An arginine on a beta strand stands out beside the largely nonpolar site considered here on ferrous iron transport protein A from Eubacteriales. The binder is a nanobody. All structures and binding effects described here are computed, not measured.

Target, possibly one domain of the protein: MNHIGMLSDLGEGQKAIVSAVDYPEESMRRRLQDLGLIKGTEVICIRKSPLGDPVAYQIRGAIIALRVEDSSCIRIMYSEEM

Starting nanobody: QVQLVESGGGLVQAGGSLRLSCAASRSLSDILGMGWYRQAPGKQRELVADINDKGRAYYADSVKGRFTIARDNAKNTAYLQMNSLKPEDTAVYYCNAMDYSSPESDLWGQGTQVTVSS

The two are predicted to dock like this:
């Protein structure tokens, strides 16, 4: 899909919809899903640290910071193409 | 309620040094990054220095070579060593931390005044 990306690619102020969590380790996948990173959930990139890692996202109204190594395993669809 | 507490600000003559400290008011579960921003009267808050949990540091061009950021992971504390201070460094310095613990992960301190006299 030309419009699918990874959450780590989302720029500040941009919105996206989670399409999948492709984290191979089960306990971390469950943790990410418990934070609300499940198919259909809207996420907004709120602020990136100066080196681009970590990054703060809004997920279901809460602000959650993630490492790039984790957010690069979360597939998204850009909101403007939905 | 978690707060970041800055200390080490004050009045110093140009060319002098100060060391700022920033500590969490209680233990945080996993601090992903810590940094310093500053705001002079009538100006926007600007980045000074940042350090992530892997030890990689970033500095604004205006402070490179003069300021050094470090963190003590055991104490959840960041330090900003400020050398060769100039009057243009005068500002309120704010600490920032990004903590993995939900739901409030982007934390800011109340600020500490640094004044550099010529």

Numbering runs sequentially along each chain, without an antibody scheme. Every replacement is in the nanobody, and each mutant is made from and compared with the reference, the best design so far.

## Mutant 1

Tyr58Arg in CDR2 accompanies Tyr100Trp and Pro103Glu in CDR3. The starting nanobody cannot be placed reliably on the target, so the old contacts are unknown. The mutant scores below the reference. Its placement is also uncertain, leaving no structural explanation.

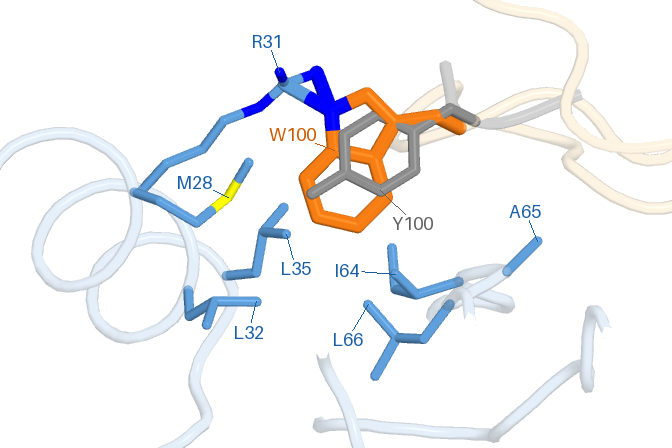
Tyr100Trp near target Met28, Arg31 and Leu35, with the old side chain gray, the new one orange and target residues blue. Here and below, any dashes link polar atoms that lie close in one sampled model; some don't hold up in repeat predictions, and the text doesn't count them.

## Mutant 2

Asp53Tyr in CDR2 joins Asp99Ile and Pro103Val in CDR3, removing two negative charges, again with no known partners. The set is predicted to weaken binding. The added hydrophobic surface yields no defined binding mode.

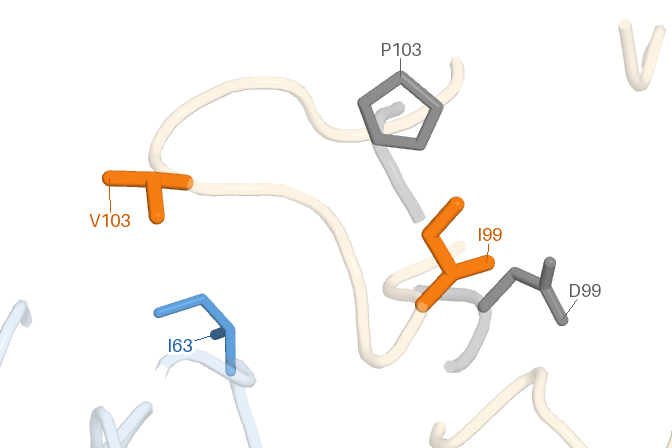
Pro103Val and Asp99Ile near target Ile63, with the old binder overlaid on the new pose.

## Mutant 3

Gly33Ser in CDR1 comes with Asp99Ser and Tyr100Pro, still in the unplaced starting design. This mutant scores far above the reference and takes its place.

A defined complex appears: binder Ser33 rests on target Pro54, Ser99 grazes target Ala65, and Pro100 brushes target Arg31 and Ala65. Losing a glycine and gaining a proline may stiffen the loops, but no single replacement can be credited.

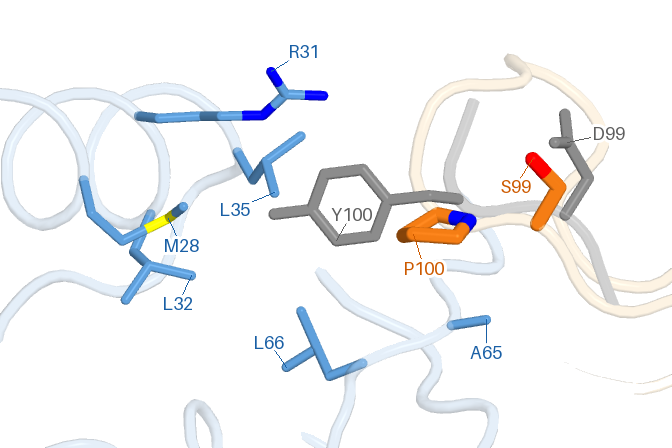
Tyr100Pro and Asp99Ser with target Arg31, Ala65 and Leu66.

## Mutant 4

Pro100Tyr alone restores the original residue where proline lightly touches target Arg31 and Ala65. The prediction is weaker binding. Tyrosine lies against target Arg31, Ala65 and Leu66, so more contact is not enough; in this version of CDR3, proline's backbone restraint may be worth more.

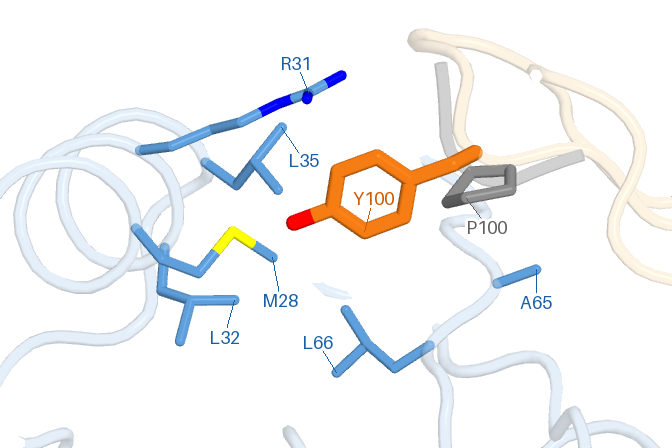
Pro100Tyr beside target Arg31, Ala65 and Leu66.

## Mutant 5

Ser33Gly, Met98Leu and Pro100Asp alter the serine on target Pro54, the CDR3 methionine against target Arg47, Ser49 and Pro54, and the proline near target Arg31 and Ala65. The mutant scores far below the reference and has no dependable placement. Extra flexibility in both loops is a possible cause.

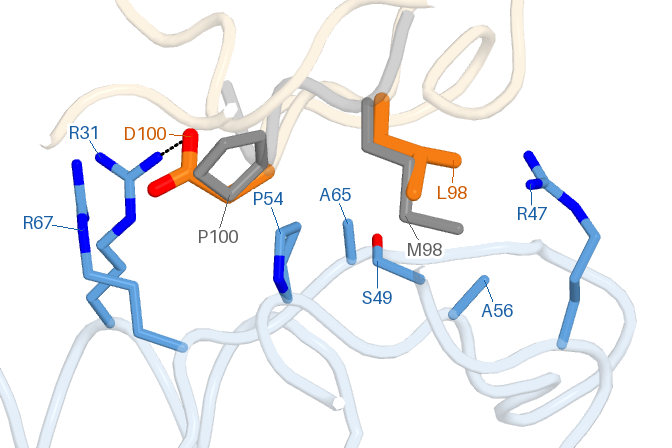
Met98Leu and Pro100Asp among target Arg31, Arg47, Pro54 and Ala65.

## Mutant 6

Asn52Phe and Arg56Lys change two CDR2 residues that lean on target Leu51, while Pro100Leu removes the lightly engaged proline. Together they are predicted to weaken binding.

The nanobody docks differently. Its Phe52 meets target Pro54 and Ala65 through Arg67, Lys56 touches target Met28 and forms a salt bridge with target Asp70, and Leu100 reaches target Ile63. These contacts apparently do not repay leaving the earlier arrangement.

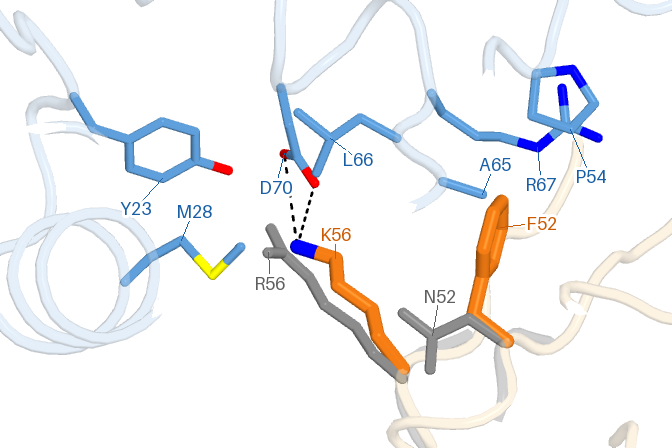
Asn52Phe and Arg56Lys with target Met28, Pro54, Arg67 and Asp70, the old binder overlaid on the new pose.

## Mutant 7

Asp53Gln, Tyr58Glu and Met98Thr replace, respectively, a salt bridge partner of target Arg67, a ring on target Pro50 and Leu51, and the methionine on target Arg47, Ser49 and Pro54. Predicted binding weakens sharply, and docking becomes uncertain. Giving up a charge pair and two nonpolar contacts at once is probably too costly.

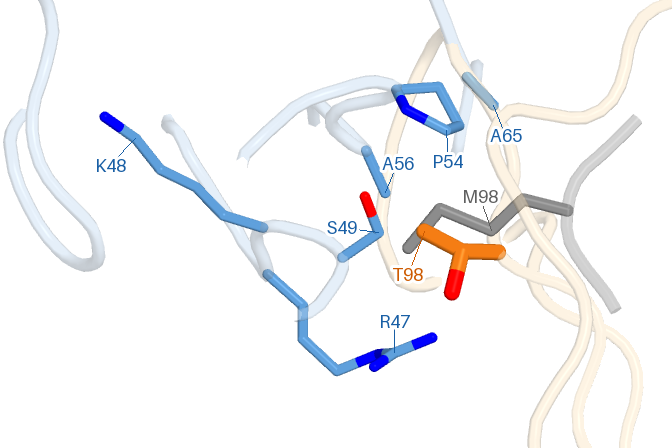
Met98Thr near target Arg47, Ser49 and Pro54, with the mutant superposed on the earlier pose.

## Mutant 8

Asp50Arg and Tyr58Gln change CDR2 residues touching target Pro50, the tyrosine also covering target Leu51. Ser101Asn changes a CDR3 residue with no consistent partner. The result scores far below the reference, with no reliable complex. Both mutants that put a polar, nonaromatic residue at binder position 58 fare badly, suggesting the ring matters, though neither isolates it.

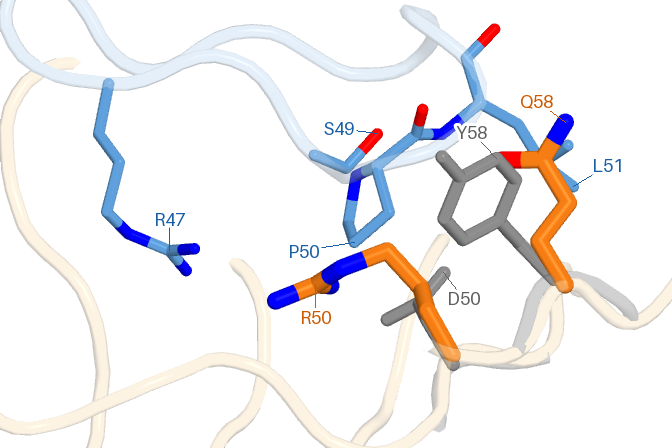
Tyr58Gln and Asp50Arg near target Arg47, Pro50 and Leu51, with the mutant superposed on the earlier pose.

## Mutant 9

Met98Leu, Pro100Tyr and Ser101Leu rework CDR3, where methionine contacts target Arg47, Ser49 and Pro54, proline skims target Arg31 and Ala65, and serine lacks a regular partner. The combination is predicted to strengthen binding and becomes the reference.

Binder Leu98 sits on target Pro54 and Ala65. Leu101 nestles against the target's helical Met28, Arg31 and Leu35 and makes a backbone hydrogen bond with target Ala65. Tyr100 now lies on target Arg67 and hydrogen bonds to target Asp70. Since Pro100Tyr alone is unfavorable, the leucines may reposition the loop so that tyrosine finds better partners.

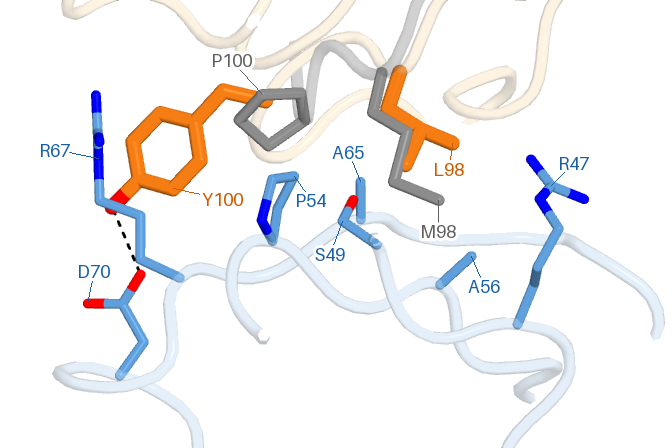
Met98Leu and Pro100Tyr with target Pro54, Ala65, Arg67 and Asp70.

## Mutant 10

Leu32Trp enlarges a CDR1 residue lying on target Pro54 and Arg67. In CDR3, Ser105Ile replaces a serine that touches target Ile64 and hydrogen bonds to the backbones of target Ile63 and Ala65, and Asp106Gln neutralizes the salt bridge partner of target Arg47. The mutant scores far below the reference and loses its defined placement. Crowding at binder position 32 or 105 is plausible.

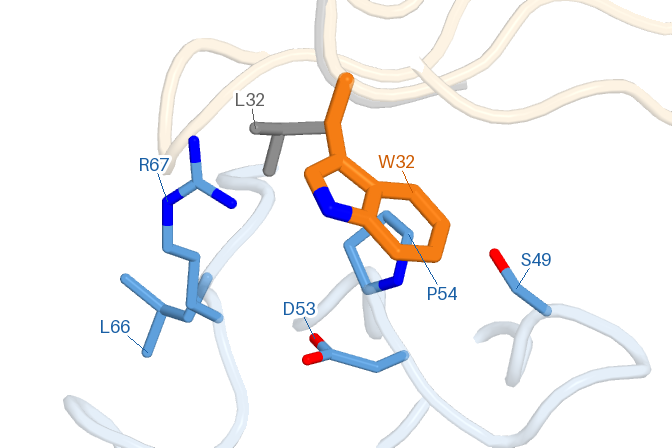
Leu32Trp near target Pro54 and Arg67, with the mutant superposed on the earlier pose.

## Mutant 11

Ser102Asp adds a charge to CDR3 where serine only skims target Ile63 and Ile64. Predicted binding is essentially unchanged, and the reference stays. Aspartate grazes the same pair and target Leu35, suggesting a peripheral position.

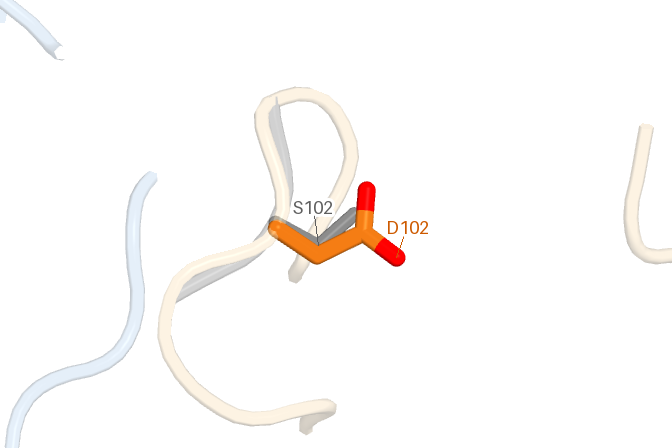
Ser102Asp, with no target residue near enough to be drawn.

## Mutant 12

Leu32Ser and Ser33Thr change two residues on target Pro54, and Leu101Tyr changes the leucine against target Met28, Arg31 and Leu35. Binding is predicted to weaken greatly.

Binder Tyr101 makes extensive contacts, including hydrogen bonds to target Arg67's backbone and to target Asp70, but leaves target Met28. Both CDR1 residues keep target Pro54, although Ser32 no longer reaches target Arg67. The binder also loses Asp53's salt bridge and Tyr100's hydrogen bond, so the new contacts may come at the expense of better ones.

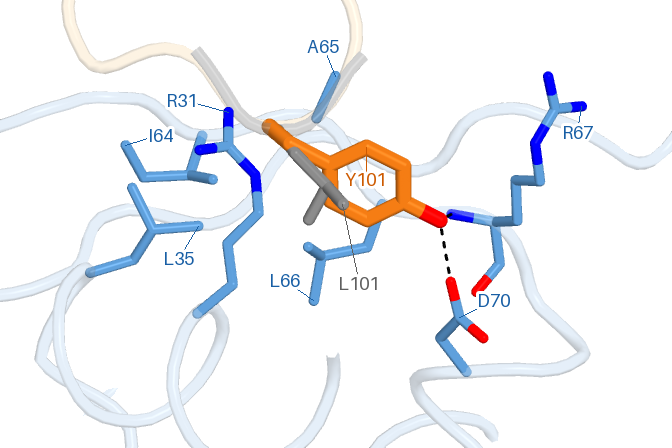
Leu101Tyr among target Arg31, Leu35, Arg67 and Asp70.

## Mutant 13

Ser105Gly removes the side chain of a residue that touches target Ile64 and Ala65 and hydrogen bonds to the backbones of target Ile63 and Ala65. This mutant scores above the reference and is carried forward.

Glycine keeps only the backbone bond to target Ile63. Binder Tyr100 gains contact with target Leu66, while Pro103 eases off target Leu35. Glycine's small size and backbone freedom may let CDR3 settle along the strand, consistent with possible crowding by isoleucine here.

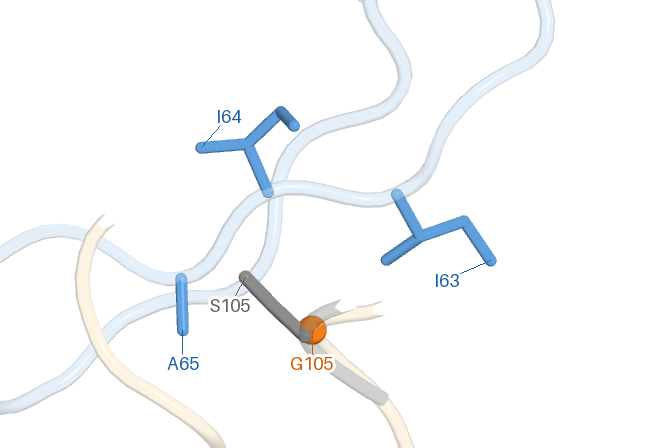
Ser105Gly beside target Ile63, Ile64 and Ala65.

## Mutant 14

Asp50Gln and Arg56Leu change residues on target Pro50 and Leu51, respectively, and Pro103Arg replaces one in faint contact with target Leu35 and Ala62 through Ile64. The mutant scores about level with the reference and is not kept.

Binder Gln50 hydrogen bonds to target Ser49, Leu56 retains target Leu51, and Arg103 bonds to the backbones of target Leu35, Ile59 and Arg60. Desolvation and the loss of binder Asn96's hydrogen bond to target Arg47 may offset these gains.

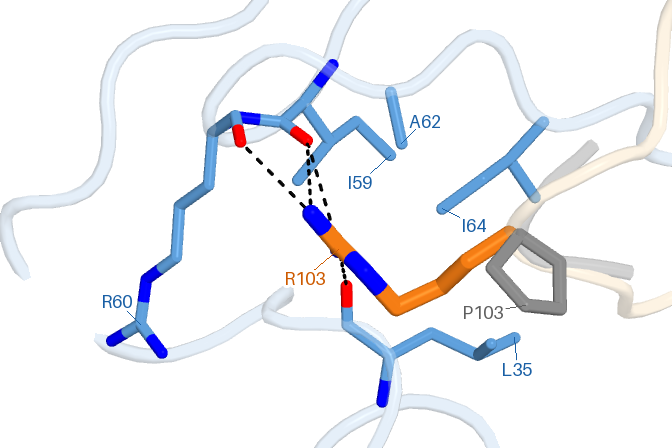
Pro103Arg with target Leu35, Ile59 and Arg60.

## Mutant 15

Asp50Val and Tyr58Trp alter residues on target Pro50, while Asp106Ile replaces the aspartate that pairs with target Arg47 and touches target Ile63. The set scores below the reference. Binder Val50 and Trp58 keep their predecessors' partners, and Ile106 lies on target Ala56 and Ile63. The salt bridge is gone, but a poorer fit of any new side chain could equally be responsible.

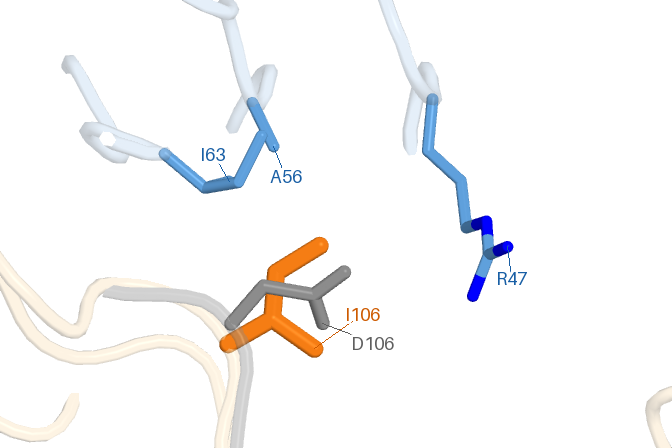
Asp106Ile near target Arg47, Ala56 and Ile63.

## Mutant 16

Ala57Thr changes a CDR2 residue without a stable contact, Ser99Ile one that grazes target Ala65, and Asp106Met the partner of target Arg47. Predicted binding holds about steady, and the reference is retained.

Binder Thr57 and Ile99 make only glancing contacts, while Met106 rests on target Ile63. The salt bridge therefore seems replaceable, unless the other replacements mask its loss.

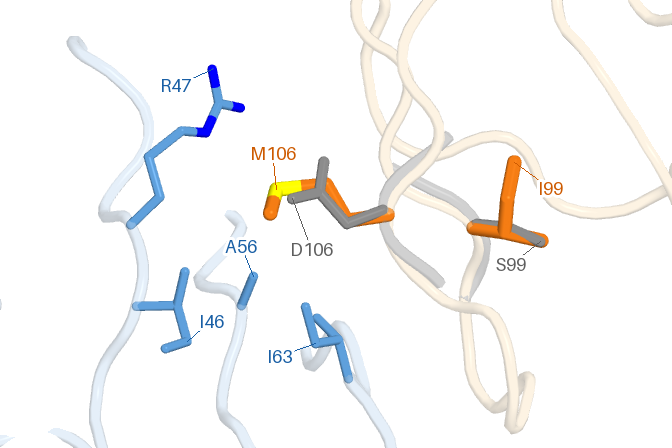
Asp106Met and Ser99Ile with target Arg47, Ala56 and Ile63.

## What the predictions favor

The best design is mutant 13, which scores far above the start and has a confidently modelled interface. It carries Gly33Ser, Met98Leu, Asp99Ser, Ser101Leu and Ser105Gly, with Tyr100 restored.

Final nanobody: QVQLVESGGGLVQAGGSLRLSCAASRSLSDILSMGWYRQAPGKQRELVADINDKGRAYYADSVKGRFTIARDNAKNTAYLQMNSLKPEDTAVYYCNALSYLSPEGDLWGQGTQVTVSS

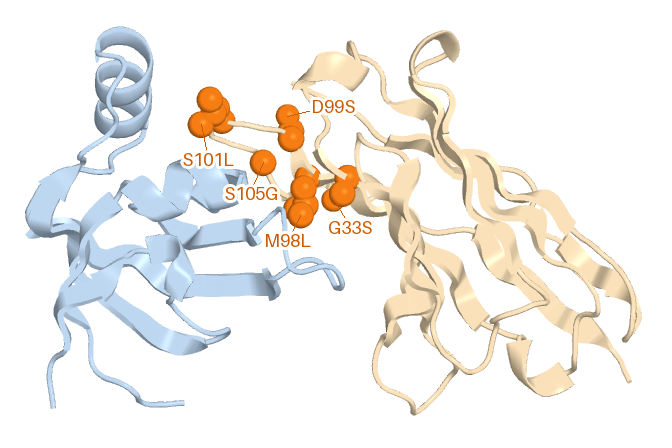
The final complex, target pale blue and binder pale orange, with side chains that differ from the start as orange spheres.

The predictions favor a CDR3 that pairs its backbone with target Ile63 and Ala65, using glycine at binder position 105 and leucine at 101, the latter also covering target Met28, Arg31 and Leu35. Binder Tyr100 suits target Arg67 and Asp70 when Leu98 and Leu101 accompany it.

The target's Pro50, Leu51 and Pro54 favor mostly nonpolar cover, supplied by binder Leu32, Tyr58, Leu98 and framework Leu47, alongside the small Ser33. Binder Asp53 balances target Arg67, while Tyr37, Asn96, Trp108 and the apparently replaceable Asp106 surround target Arg47.

Binder position 102 tolerates aspartate, and 57, 99 and 103 accept some changes without gain. Judging from combined replacements, the binder should avoid glycine at 33, glutamate or glutamine at 58, a much larger or smaller residue at 32, tyrosine at 101 and bulk at 105. Extra contacts alone are a poor guide to predicted binding.